Redesigning a nanobody against a LysR family transcriptional regulator from the PVC group

Target: MLQMTTTLSEVKPKCKLWLTSQTRQSPFGDGKWRLLKAIDQTGSLKAATELLGISYRKAWGDLKNVQTLLGADLIEKHRGGKQGGTTCLTPLGKKWLDAYTNFRSDIDTAMTTAYDKHIKELNTN

Starting nanobody, numbered sequentially: EVQLQASGGGLVQPGGSLRLSCAASGIEVIFYDMSWYRQAPGKQREVVATISIFNSINYQDSVEGRFTISRDMAKNTVYLQMNSLKPEDTAVYFCNAQSDGGGPKDYWGQGTQVTVSS

Folding the sequences together gives this model.
Amino acid sequence: MLQMTTTLSEVKPKCKLWLTSQTRQSPFGDGKWRLLKAIDQTGSLKAATELLGISYRKAWGDLKNVQTLLGADLIEKHRGGKQGGTTCLTPLGKKWLDAYTNFRSDIDTAMTTAYDKHIKELNTN
Amino acid sequence: EVQLQASGGGLVQPGGSLRLSCAASGIEVIFYDMSWYRQAPGKQREVVATISIFNSINYQDSVEGRFTISRDMAKNTVYLQMNSLKPEDTAVYFCNAQSDGGGPKDYWGQGTQVTVSS
């Protein structure tokens, strides 16, 4: 008789989310949210990519693509003199960051509620 | 090297308050789901409070209304403010960081003892 050592008593729900368009392109999702958050934190695209462990070229391409899909910039660069350049979020970029954060927070709440209602009761001693 | 250092425990009378701190290094707490767990002698470790990277907060029913989890980005620290403490809150408290990106890696801090006794 096989022994099963796995229990469901401490299982928690998790998810990944992204928005899609009619062309099935994703203008925004968890990944781009993370990138904008890291740019906002560090003030630099390069530092943000190092923090997230992703390539600079991929990050730049992702940002270019989403800004094209939205028809507006989410970041802006300041050309630095002696201090070097910086990258920051535009007001729209900050709005997207904040809105997506709140969206995902509401989803986390709903996910926990749904898990408690439909799945949690399957846990047994 | 990821390190989570939990501190701020101690002995307190019922009805008292304590503030636990979890100072992180090697990660930025804003990119992790941060949790406080506790373990009383002879009992299984249980989750007490969680704050997600999206700022969604969840509490165990027995502490809701009395405990508050929060983050300080400037200090890279997570807190647990514990008010109206009861003897049943006596436990070792641990902080935990979970990756939100689906990675398997959990990081655990060393515990800090909280004792609530008359």

Every structure and binding outcome here is computed, and none has been measured.

1. The modeled complex suggests that glycine in place of Ser52, phenylalanine in place of Asn55 and methionine in place of Asp100 greatly loosen binding relative to the starting parent. No reliable pose emerges. Losing Ser52's hydrogen bond to target Asp108 and Asp100's salt bridge to target Arg34 may both contribute.

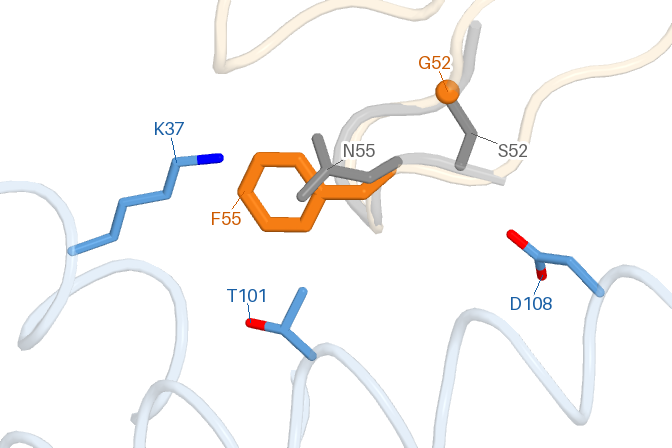
Positions 52 and 55, overlaid on the parent's pose, near target Lys37, Thr101 and Asp108, with old side chains gray, new ones orange and target residues blue. Dashes in these pictures mark polar contacts in a single prediction; the text goes by what most predictions agree on, which may be fewer bonds.

2. Alanine in place of Ser56, with arginine in place of Gly103, renders the binder more potent in prediction. Ala56 still rests against target Ser105 and Asp108, so the hydroxyl seems dispensable, while Arg103 only grazes target residues 51 to 53. The framework gains contacts with target Thr7, Ser9 and Glu10. This variant becomes the parent.

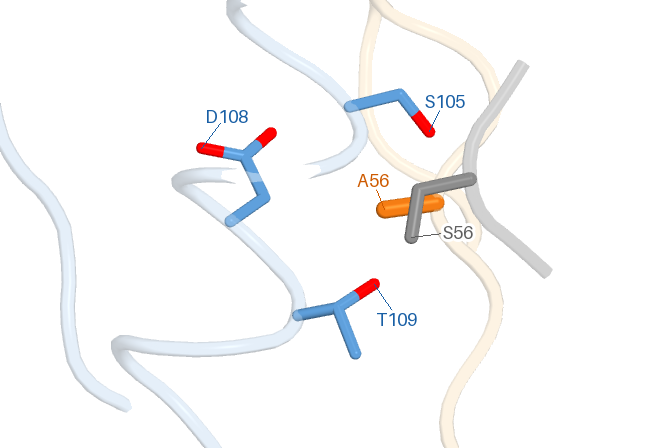
Alanine in place of Ser56, beside target Ser105, Asp108 and Thr109.

3. Relative to the parent, a variant with aspartate in place of Phe31, alanine in place of Gly101 and serine in place of Arg103 is predicted to bind far worse. It has no dependable pose. I suspect position 31, where a small charged group replaces a ring lying against target Lys37, Ala38, Leu51 and Leu52.

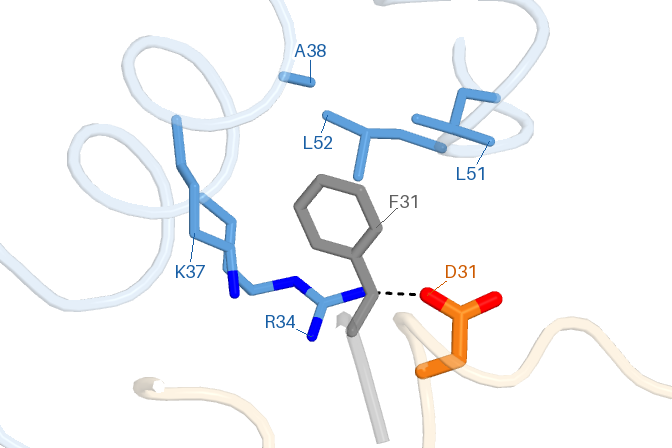
Aspartate in place of Phe31, among target Arg34, Lys37, Ala38, Leu51 and Leu52.

4. With tyrosine in place of Ser35 and serine in place of Asn96, predicted affinity holds steady. Both original residues merely brush target Lys12. Tyr35 adds only a glancing contact with target Lys14, and Ser96 makes no lasting one. The recent framework contacts vanish without evident cost. The parent stays.

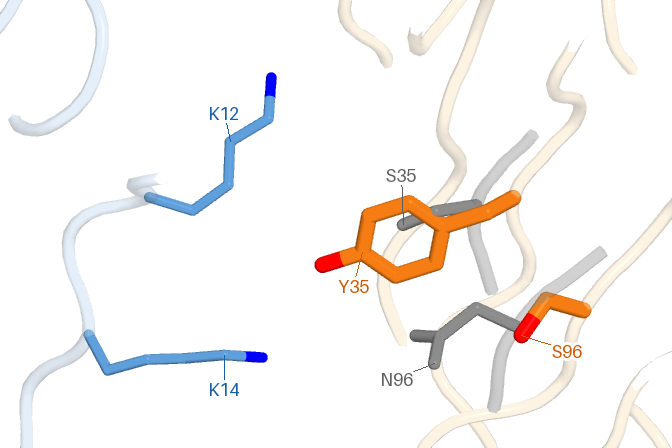
Tyrosine in place of Ser35 and serine in place of Asn96, near target Lys12 and Lys14.

5. Modeling suggests that aspartate in place of Ile30, glutamate in place of Gln98, leucine in place of Gly101 and proline in place of Gly102 tighten binding. Asp30 forms a salt bridge with target Lys37, and Glu98 trades a hydrogen bond for bridges to target Lys12 and Lys14. In CDR3, Leu101 now packs against target Asp30 and Arg34, and Pro102 against target Ile54. Charge pairing and added packing plausibly both help, although the framework contacts drop away. All four carry forward.

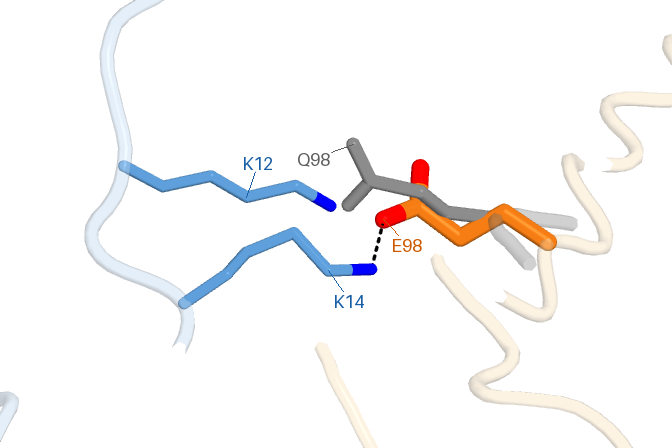
Glutamate in place of Gln98, with target Lys12 and Lys14.

6. Asparagine in place of both Asp30 and Asp106, threonine in place of Ser52 and isoleucine in place of Leu101 leave predicted potency about the same. Asn30 gives up the salt bridge but hydrogen-bonds to target Lys37 and Gln41, perhaps compensating. Thr52 and Ile101 keep their predecessors' partners, and position 106 stays off the interface. The parent is retained.

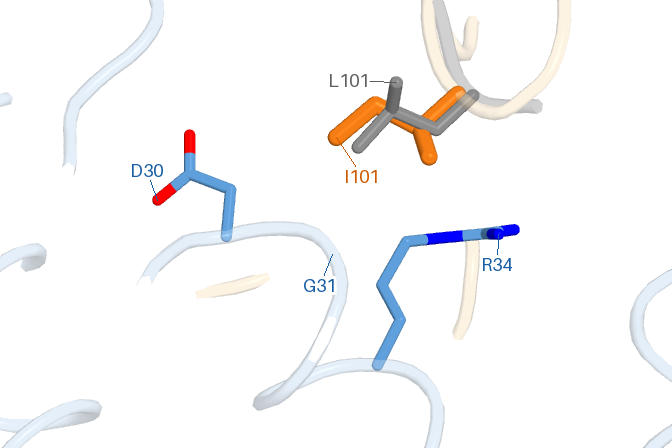
Isoleucine in place of Leu101, beside target Asp30, Gly31 and Arg34.

7. Compared with the parent, a variant with tryptophan in place of Ile53, asparagine in place of Ala56, serine in place of Asn58 and isoleucine in place of Pro102 is expected to bind much worse. No convincing pose is found. The original residues touch target Trp33, Ser105, Asp108, Thr112 and Ile54. Larger side chains may crowd these surfaces, though I cannot single one out.

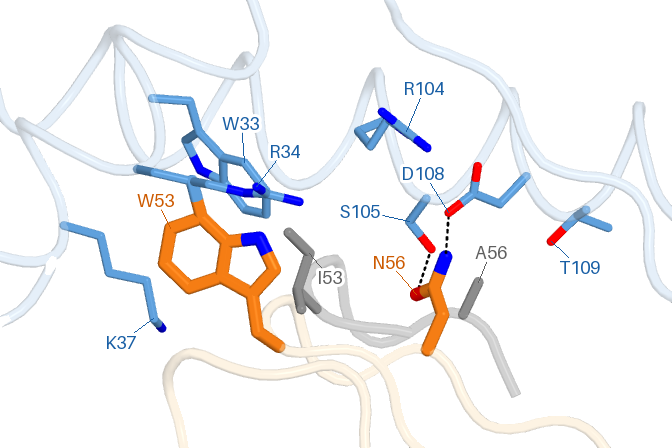
Tryptophan in place of Ile53 and asparagine in place of Ala56, near target Trp33, Ser105 and Asp108.

8. When the binder takes proline in place of Glu28, threonine in place of Ser52, glycine in place of Asn55 and glutamine in place of Ser99, its computed affinity hardly moves. Pro28 still leans on target Leu51, and Thr52 keeps the hydrogen bond to target Asp108. Positions 55 and 99 remain peripheral. None is kept.

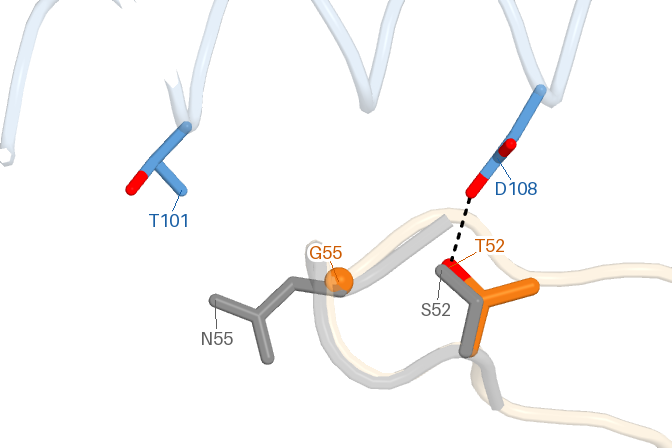
Threonine in place of Ser52 and glycine in place of Asn55, near target Thr101 and Asp108.

9. The model suggests that valine in place of Ile53, alanine in place of Ser99 and asparagine in place of Asp106 tighten binding. Their own contacts do not explain it: Val53 still meets target Trp33, Ala99 skims target Arg34, and Asn106 has no steady partner. Elsewhere, Phe31 gains a backbone hydrogen bond to target Arg34, and framework Glu46 and Val47 engage target Ser9, so the binder may sit better overall. This is the new parent.

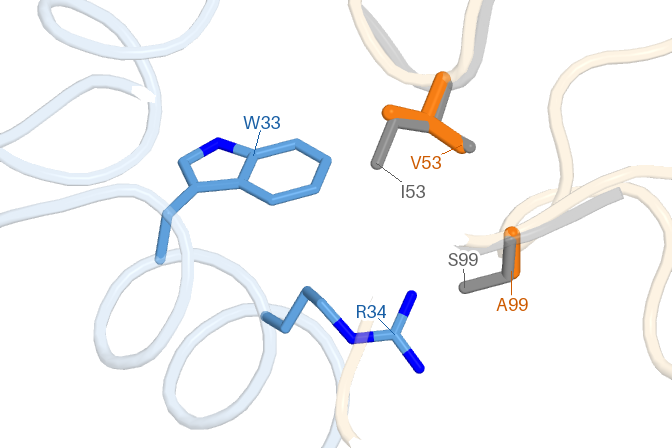
Valine in place of Ile53 and alanine in place of Ser99, with target Trp33 and Arg34.

10. Leucine in place of Phe31, glycine in place of Ser52 and isoleucine in place of both Val53 and Asn58 make the binder less potent in prediction. Leu31 misses target Ala38, Gln41 and Leu52, all of which the ring reaches. Gly52 and Ile58 forfeit hydrogen bonds to target Asp108 and Thr112, respectively, while Ile53 stays on target Trp33. The losses probably add up, and the parent stands.

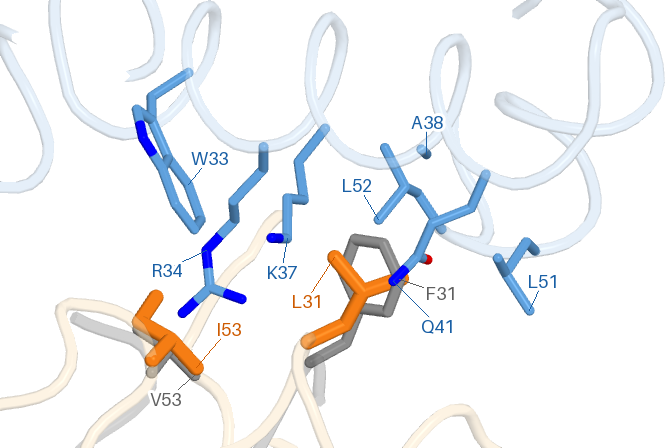
Leucine in place of Phe31 and isoleucine in place of Val53, near target Trp33, Ala38, Gln41 and Leu52.

11. Against the parent, a variant with threonine in place of Ser52, serine in place of Asn58 and glutamate in place of Lys105 is predicted to bind about equally well. Thr52 again holds target Asp108, and position 105 has no steady contact with either charge. Ser58 loses the hydrogen bond to target Thr112, which therefore looks optional. The parent is unchanged.

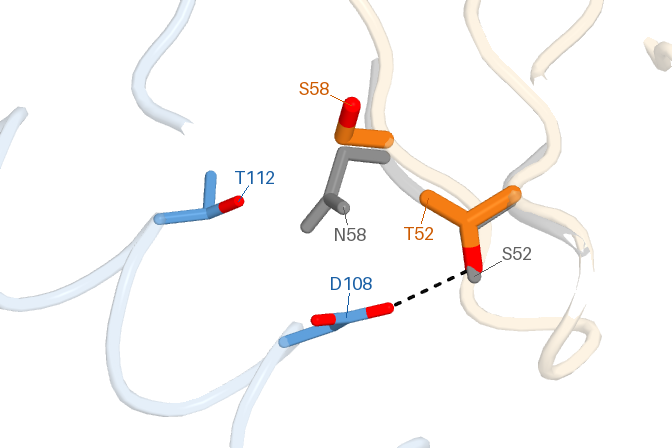
Threonine in place of Ser52 and serine in place of Asn58, with target Asp108 and Thr112.

12. With proline in place of Glu28, threonine in place of Ser52 and glycine in place of Asn55, expected affinity stays level. Local contacts behave as in variant 8. Asp33's salt bridge to target Lys14 and Phe54's backbone hydrogen bond to target Ser105 lapse without apparent penalty. We keep the parent.

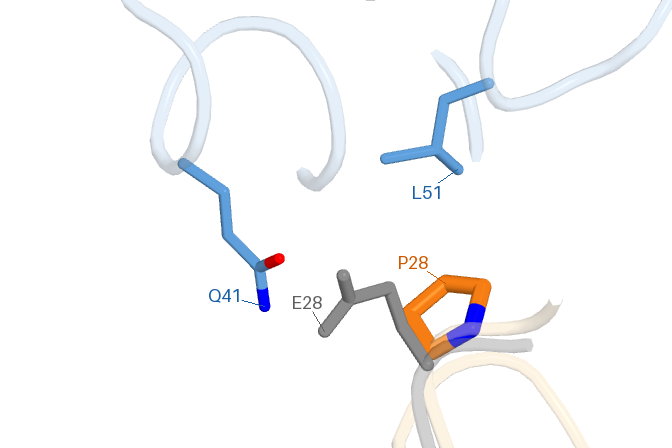
Proline in place of Glu28, near target Gln41 and Leu51.

13. The predicted complex indicates that glutamate in place of Asp30, tyrosine in place of both Thr50 and Asn96, and tryptophan in place of Phe54 loosen binding sharply. Glu30 keeps its salt bridge, Tyr50 stays against target Lys12, and Tyr96 brushes that lysine. Trp54 leaves target Tyr100 and reaches target Asp30, Thr101 and Asp108. The added bulk may unseat the binder, since Phe31's backbone hydrogen bond and the framework contacts of Tyr37 and Arg45 disappear.

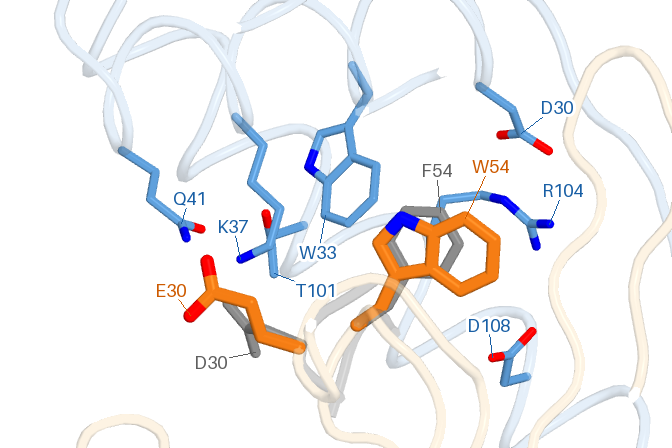
Tryptophan in place of Phe54 and glutamate in place of Asp30, near target Trp33, Lys37 and Arg104.

14. Aspartate in place of Ser52, threonine in place of Val53 and tyrosine in place of Leu101 render the binder far less potent in the model. Asp52 puts a negative charge beside target Asp108, so repulsion is a likely contributor. Thr53 brings a polar group to target Trp33. Tyr101 shifts from target Asp30 toward Gly31 and Ile54, and both it and Phe31 lose backbone hydrogen bonds to target Arg34.

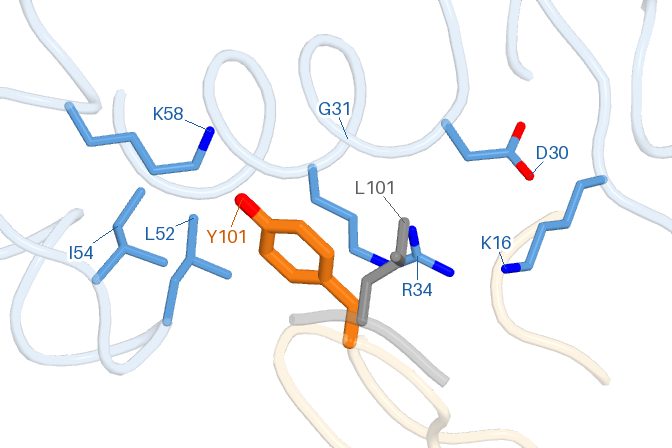
Tyrosine in place of Leu101, among target Asp30, Gly31, Arg34 and Ile54.

15. Relative to the parent, a variant with aspartate in place of Asn55 and glutamine in place of Glu98 is predicted to bind worse. Gln98 replaces salt bridges to target Lys12 and Lys14 with a hydrogen bond to Lys14, and binder Asp30 loses its bridge to target Lys37. Asp55 scarcely touches the target, so I favor the lost charge pairing as the explanation.

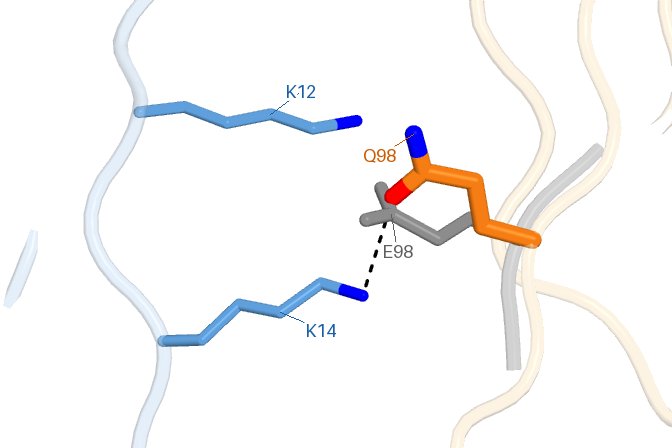
Glutamine in place of Glu98, with target Lys12 and Lys14.

The best design is variant 9, which also carries the mutations of variants 2 and 5. It is predicted to bind far better than the start, with moderate confidence in its interface.

Final sequence: EVQLQASGGGLVQPGGSLRLSCAASGIEVDFYDMSWYRQAPGKQREVVATISVFNAINYQDSVEGRFTISRDMAKNTVYLQMNSLKPEDTAVYFCNAEADLPRPKNYWGQGTQVTVSS

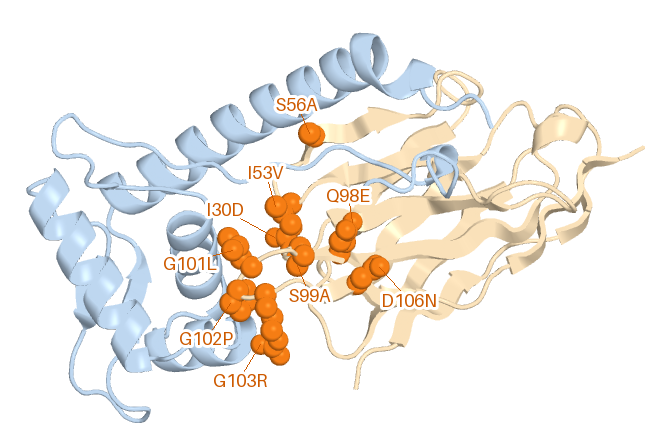
The final complex, with the target pale blue, the binder pale orange and side chains that differ from the start as orange spheres.

Although the mutations always came in groups, the predictions favor a consistent set of features. In CDR1, they favor phenylalanine at 31 over target Ala38, Leu51 and Leu52, and aspartate or asparagine at 30 facing target Lys37. In CDR2, they favor serine or threonine at 52 for target Asp108, valine at 53 and phenylalanine at 54 against target Trp33, and alanine at 56. In CDR3, they favor glutamate at 98 for target Lys12 and Lys14, leucine or isoleucine at 101 by target Arg34, and proline at 102 on target Ile54. The changes to avoid are those that accompany weaker predicted binding: glycine or an acid at 52, a smaller residue at 31, a neutral one at 98, and bulkier aromatics at 50, 53, 54 or 101.